A nanobody against an MPN domain-containing protein

The nanobody covers a patch of an MPN domain-containing protein where a strand near the C-terminus, the turn leading into it and the short helix after it lie beside the start of another helix. This surface offers exposed backbone for hydrogen bonding, aromatic and aliphatic side chains for packing, and both positive and negative charges.

Target sequence: MKKISDIPESDRPREKLQQKGAEALSDPELMAVLLGKGTVRHDVLYIAERVVKTLDVAGSKPDLKELLAIDGVGPAKATLIAAALEFVRRRIRPEGLRIASPSDVLPIIRHYADRKQEHFLCISLNGANEVIASRVVSVGLVNRTQVHPREVFADPITDRATAIIVAHNHPSGSLKPSKEDMEVTRQLKSAGGILGICLLDHIIFNGKGYYSFSDDGKI

Starting nanobody sequence: QVQLQESGGGLVQPGGSLRLSCAASGFTLSNRAMNWVRQAPGEGREWVSSIYSSKGYINYADSVKGRFTIARDNVKNTLYLLMDSLKSDDTAVYYCARAPPGYYWDPDEFDSWGQGTQVTVSS

This is the structural model for those sequences.
Amino acid sequence: MKKISDIPESDRPREKLQQKGAEALSDPELMAVLLGKGTVRHDVLYIAERVVKTLDVAGSKPDLKELLAIDGVGPAKATLIAAALEFVRRRIRPEGLRIASPSDVLPIIRHYADRKQEHFLCISLNGANEVIASRVVSVGLVNRTQVHPREVFADPITDRATAIIVAHNHPSGSLKPSKEDMEVTRQLKSAGGILGICLLDHIIFNGKGYYSFSDDGKI
Amino acid sequence: QVQLQESGGGLVQPGGSLRLSCAASGFTLSNRAMNWVRQAPGEGREWVSSIYSSKGYINYADSVKGRFTIARDNVKNTLYLLMDSLKSDDTAVYYCARAPPGYYWDPDEFDSWGQGTQVTVSS
């Protein structure tokens, strides 16, 4: 784990934001800027990475107890994080975002592009194609065993979604769908048809671009 | 046999307008994401605009948004860049480039390039 002092000044989160803008920062770097400083036991980047991992698992609404459980997050930091998430939710309103094209999904998923492992996401939509929720379903290899309809559709059923979009990152590979990506897509489309929850698209993305099954006529 | 050939560059005064064209052959232009990329003297390549998908989704770099318009003519298999309100900072060689299947932001991923057309904005 690197300390901020071990990083060139232009690459330190606060300085990087000032020089290159917020979009140049990774999620841990953005969280580090929000947190301000670490603790006696942990540098702020270490704490930020743990917070981001917790948020990935909890989806869009971690409770205060989940935040307080993170080593290095006391009441002050937990309150700050909770307030920041609620403030952003109200102003940006990622819930209710209407999806009309594949690029409309990017604000929801792009921060997973720099992850070292594949993250498979499911975005639940209502009848107006507005986002209900976005969740990580699986971390690791994307295949029919790891990304099964029972895992993908569990939360969308509870959401009363009428449609979903799924997405996963390719950390170091081409955006071309693998054989397993195609098989997963086919399986999820079939299951969605039975459940009345339409699979609208499967998006494969990285830091350089994305591939849409719908745009390529594969769904 | 994929070929991209740009035209329409030239010298223009600040505030002026130009229309760049890119004639494509060897593939159907609407089946791929198509891009304009520019390179100023001594600079790296800068992505300018893209049009992609059969639905014609469009993106612009912030530096040209509101001034430049990308378009394609599927009958002529030709890509266009309409440039209005030109500034000296727009001086560059402008390239037409094709992406692999999918949509890409990084020009290093583009698989076919034209030879470029010079746009010079000076008084």

Residues are numbered sequentially along each chain, with no antibody numbering scheme. Structures and outcomes alike are computed rather than measured, with each change judged by how a model rates the predicted interface.

On the target, Y210 and Y211 lie in the strand, K208 in the turn and D215 in the short helix. P102, S103 and L106 belong to the other helix, and L175 to a separate loop. The binder meets them with CDR2 and CDR3. Each mutant below is made from, and compared with, the template, meaning the best design so far. At first this is the starting nanobody.

The mutant Y52R/S53F/Y104Q is predicted to bind worse. In the template's CDR2, Y52 hydrogen bonds to target S103 and Y210 and rests against the latter, while S53 lies against target D215 and hydrogen bonds to it. In CDR3, Y104 packs against target L175. The mutant trades two rings for flexible polar side chains and a small hydroxyl-bearing residue for a bulky hydrophobe. It cannot be placed reliably on the target, and any of the substitutions could be responsible. None is kept.

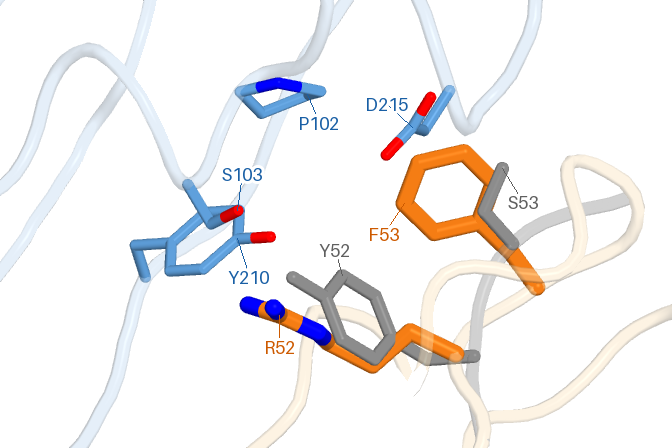
Y52R and S53F, laid onto the template's pose near target P102, S103, Y210 and D215, with old side chains in gray, new ones in orange and target residues in blue. Here and below, any dashes link polar atoms that lie close in one sampled model; only those that persist from model to model count as bonds in the text.

Y52R/Y104V/E109L underperforms in silico, leaving the template unchanged. Besides removing the same two tyrosines, it replaces CDR3 residue E109, which packs against target K208 and forms a salt bridge with it. Leucine has no charge to offer that lysine. The prediction settles on no trustworthy arrangement, so the new contacts are unknown, and although both mutants contain Y52R, neither isolates its effect.

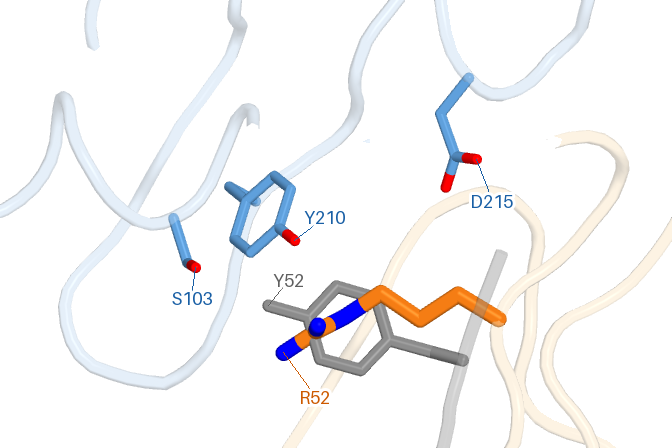
Y52R, with target S103, Y210 and D215.

S54Q, in CDR2, is predicted to boost binding. Neither the serine nor the glutamine makes a consistent contact with the target, so the contacts do not explain the gain. The longer polar side chain might influence how the loop sits, but that is conjecture. Q54 is carried forward in the new template.

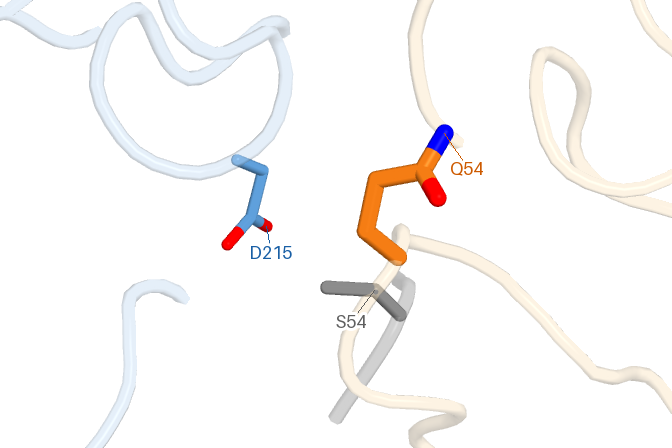
S54Q, with target D215.

The CDR3 mutant P101G/G102R/Y103R is expected to be a far weaker binder. In the template, P101 only brushes target Y211, and G102 lightly touches target Y210 and Y211. Binder Y103 does more, packing against target Y210 and joining it in a backbone-to-backbone hydrogen bond. Exchanging a rigid proline for glycine and adding two long, charged side chains could disturb this close approach to the strand. There is no dependable model of the mutant complex to check that against, and the substitutions are dropped.

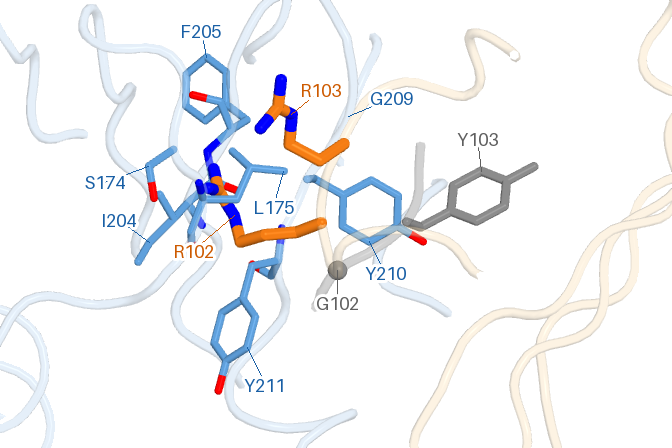
G102R and Y103R, laid onto the template's pose near target L175, I204, F205, Y210 and Y211.

S53R is predicted to diminish binding sharply and is not retained. Arginine might seem a natural partner for target D215, but the binder's serine already hydrogen bonds to that aspartate at close range. With arginine, the complex is no longer modelled with confidence. A reasonable inference is that this position suits a short polar side chain, which also fits the result for the earlier mutant containing S53F. Opposite charges help only when there is room to pair them.

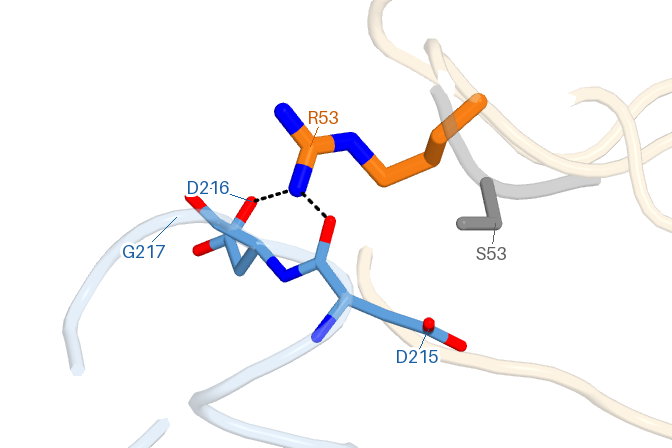
S53R, with target D215, D216 and G217.

With G102S alone, the nanobody is predicted to bind much worse. The glycine merely grazes target Y210 and Y211, yet adding even a small side chain leaves the binder without a reliable placement. Glycine fits into tight spaces and adopts backbone angles that other residues resist, and either property could help its neighbour Y103 meet the target strand. This would also fit the poor showing of the mutant containing G102R. The template keeps its glycine.

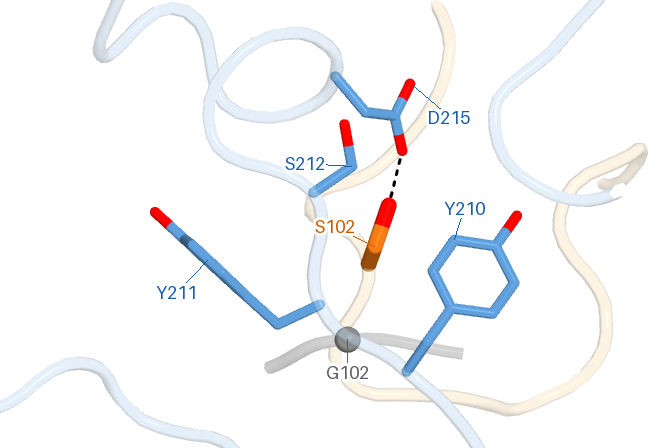
G102S, with target Y210, Y211, S212 and D215.

Y57F, which removes a hydroxyl from CDR2, underperforms the template in silico. Both rings lie against target S101 and P102, at the start of a helix, so no lost contact accounts for the difference. The hydroxyl may simply suit the polar surroundings better. Y57 stays.

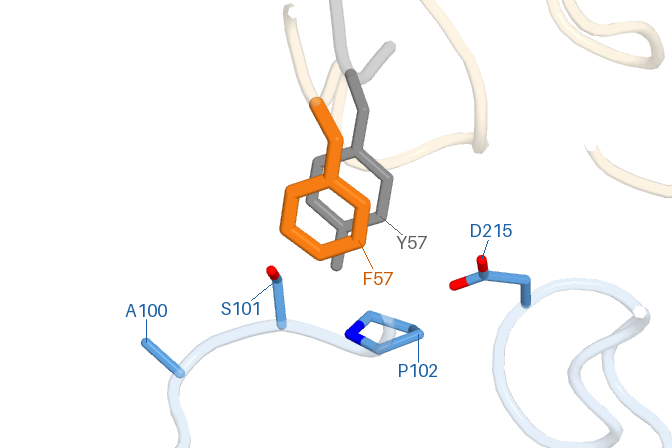
Y57F, with target A100, S101, P102 and D215.

The same exchange in CDR3, Y103F, is predicted to be damaging. Phenylalanine preserves both the backbone hydrogen bond to target Y210 and the packing against it, so again the contacts leave the result unexplained. A conservative substitution can keep the modelled interactions and still be disfavoured. The template retains Y103.

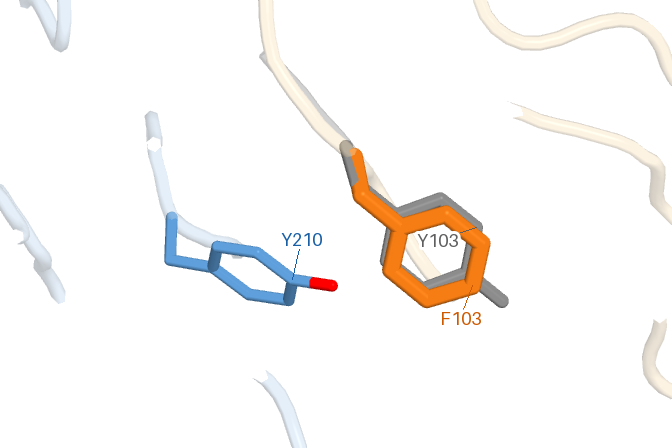
Y103F, with target Y210.

E109Y is expected to give a much weaker binder than the template and is set aside. The glutamate lies along target K208 and pairs with its positive charge, whereas tyrosine is neutral and bulkier. Losing the salt bridge plausibly contributes, though the mutant's position on the target is too uncertain to show what the ring does.

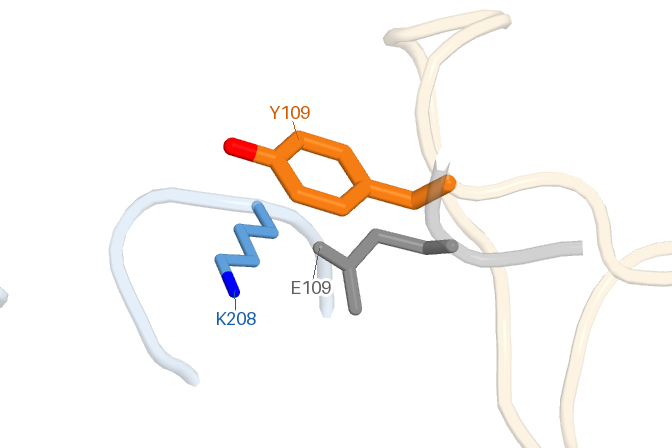
E109Y, with target K208.

A33R, in CDR1, is predicted to be severely damaging. The alanine has no persistent contact with the target, so there is no direct interaction to lose, and the mutant yields no convincing complex. Position 33 usually sits near the bases of the other binding loops, where a long, charged side chain could crowd the residues that face target Y210. Alanine remains in the template.

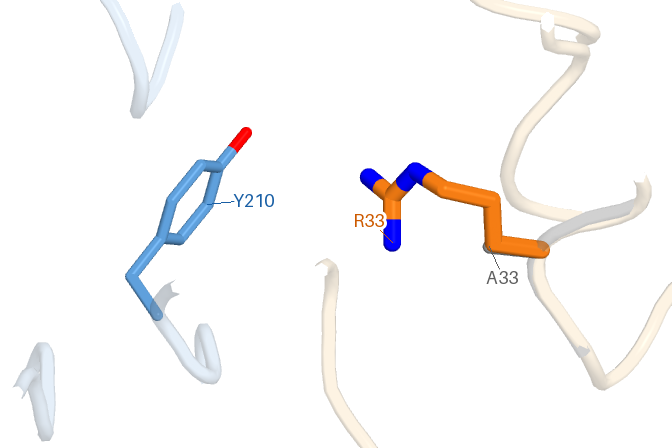
A33R, laid onto the template's pose near target Y210.

E109Q is predicted to diminish binding. Glutamine is about the size of glutamate and still packs against target K208, but the salt bridge is gone. Because shape and packing change so little, this comparison points to the negative charge as the useful feature. E109 is kept.

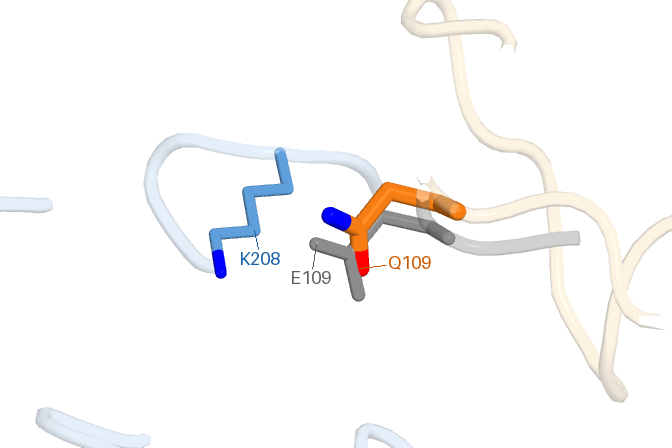
E109Q, with target K208.

Y52S/N59Y/E109Y outperforms the template in silico by a wide margin. Before the change, binder Y52 packs against target Y210 and hydrogen bonds to it, while N59 has no stable partner on the target. Afterwards, S52 hydrogen bonds to target D215, and Y59 supplies a hydrogen bond to target Y210 while resting on target S103. Binder Y109 packs against target K208 without a salt bridge.

The neighbouring CDR2 contacts shift too. Binder S53 gives up its packing against target D215 but gains hydrogen bonds to it, involving the backbone of each residue, and Q54 now bonds backbone to backbone with that aspartate. One reading is that a smaller residue at 52 lets the loop settle around D215 while the tyrosine at 59 keeps Y210 engaged. This mutant cannot apportion the credit, although E109Y by itself fares badly in the prediction. All three substitutions enter the template.

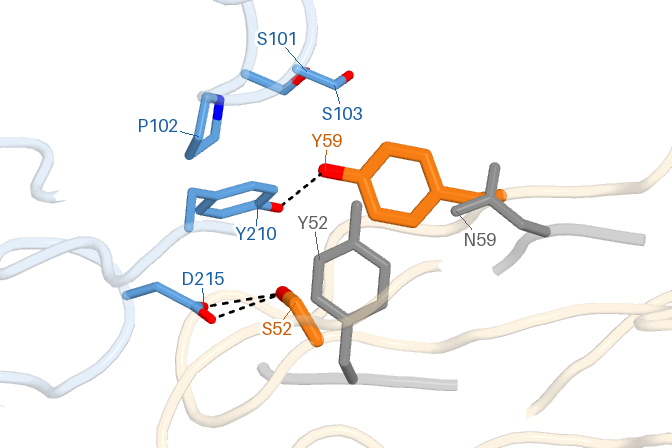
Y52S and N59Y, with target S101, P102, S103, Y210 and D215.

N31S, in CDR1, is predicted to be tolerated, with essentially no change in binding. The asparagine makes no lasting contact and the serine only skims target D216, as might be expected of a position at the fringe of the interface. The template stays as it is, with N31.

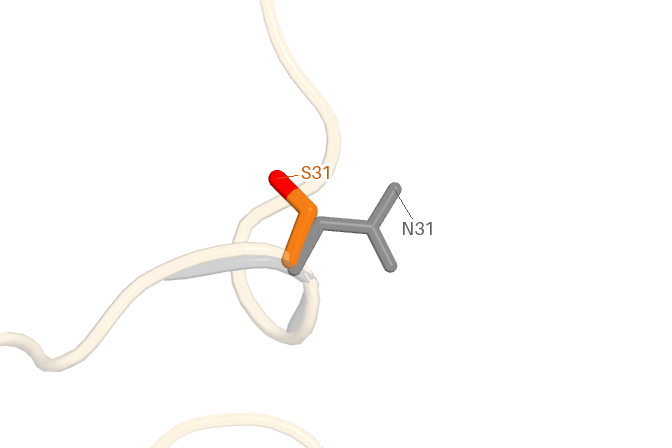
N31S, with the template laid onto the mutant's pose and no target residue close enough to be drawn.

For S52Q/G102R/Y103V, the prediction is much worse binding, and the mutant is discarded. It lengthens the serine that bonds to target D215, replaces the glycine beside the target strand and removes the ring that packs against target Y210. No reliable complex emerges. The single substitutions at 102 and 103 make those changes likely contributors, but the effect of S52Q cannot be separated from theirs.

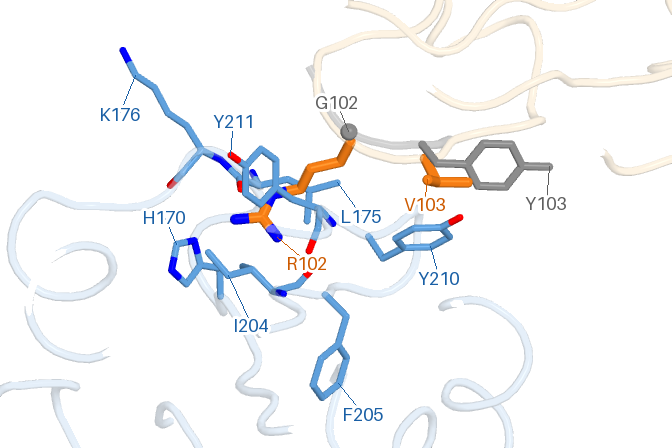
G102R and Y103V, laid onto the template's pose near target L175, I204, F205, Y210 and Y211.

K55G/G102S/Y103P underperforms heavily in silico. In the template, CDR2 residue K55 lies against target S214 and D215 and bonds to the aspartate through its backbone. Glycine would give up the side-chain packing. Proline at 103 lacks both an aromatic ring and a backbone NH, making it a doubtful partner for the strand at target Y210. The mutant's contacts cannot be read with confidence, and G102S, already predicted to be very damaging alone, might suffice to explain the result. The template is unchanged.

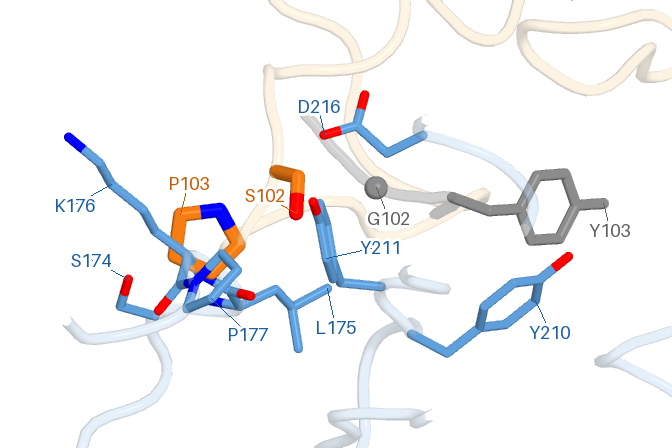
G102S and Y103P, laid onto the template's pose near target L175, K176, P177, Y210 and Y211.

Y104L is predicted to bind far worse and is not carried forward. In this template, binder Y104 packs against both L175 and K208 of the target. Leucine is hydrophobic too, but shorter and branched, and the mutant has no well-defined position on the target. The reach and flat face of tyrosine may be needed here, an inference consistent with the earlier mutants containing Y104Q and Y104V.

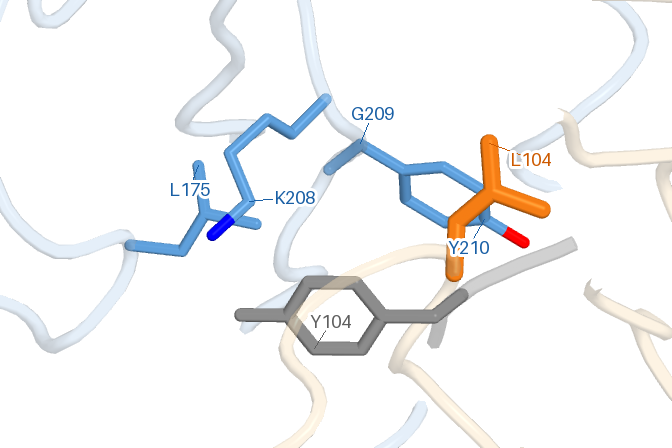
Y104L, with target L175, K208, G209 and Y210.

Y109E is predicted to be advantageous, and the mutant becomes the template. Like the tyrosine, the glutamate packs against target K208, but it also restores the salt bridge. Nearby, binder W105 gains a hydrogen bond to the backbone of that lysine. Glutamate is thus favoured over tyrosine with either version of CDR2, which implies that the gain from Y52S/N59Y/E109Y comes from one or both of its CDR2 substitutions. A successful combination can carry an unhelpful passenger.

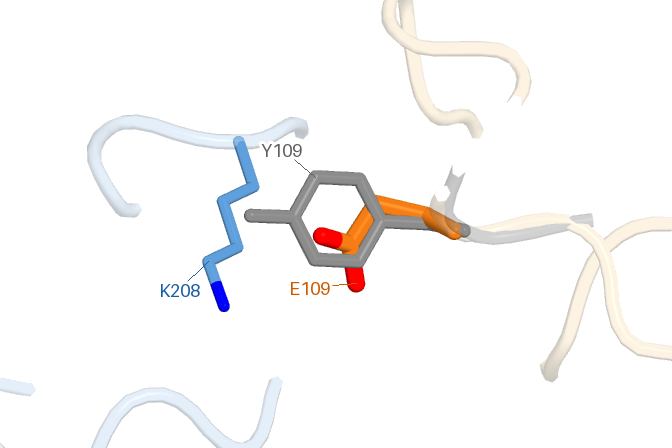
Y109E, with target K208.

The best design overall is the starting nanobody with Y52S/S54Q/N59Y. It is predicted to bind far better than the start, and its interface is modelled with confidence.

Final nanobody sequence: QVQLQESGGGLVQPGGSLRLSCAASGFTLSNRAMNWVRQAPGEGREWVSSISSQKGYIYYADSVKGRFTIARDNVKNTLYLLMDSLKSDDTAVYYCARAPPGYYWDPDEFDSWGQGTQVTVSS

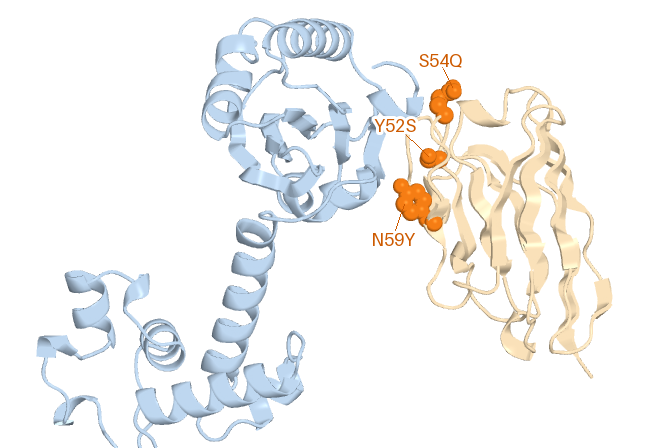
The whole final complex, with the target in pale blue, the binder in pale orange and the side chains changed by Y52S/S54Q/N59Y as orange spheres.

Against this target, the predictions favour a CDR2 that surrounds target D215 with hydrogen bonds, using small polar side chains at binder positions 52 and 53 and the backbone of residues 53 to 55. Glutamine is preferred to serine at 54 and packs against target D216 in the final model. Tyrosine at 57 covers target S101, P102 and D215, while tyrosine at 59, examined only together with S52, reaches target S103 and Y210.

In CDR3, the predictions favour glycine at 102, tyrosine at 103 to pair with the strand at target Y210, tyrosine at 104 to span target L175 and K208, and glutamate at 109 to complement that lysine. Binder W105 packs against target L106 and the stretch from G207 to Y210 and hydrogen bonds to the backbone of the turn, so it appears central, although no mutant tests it. The changes to avoid, as modelled, are arginine at 33 or 53, an added side chain at 102, loss of the tyrosine hydroxyl at 57 or 103, loss of the ring at 104 and a neutral residue at 109.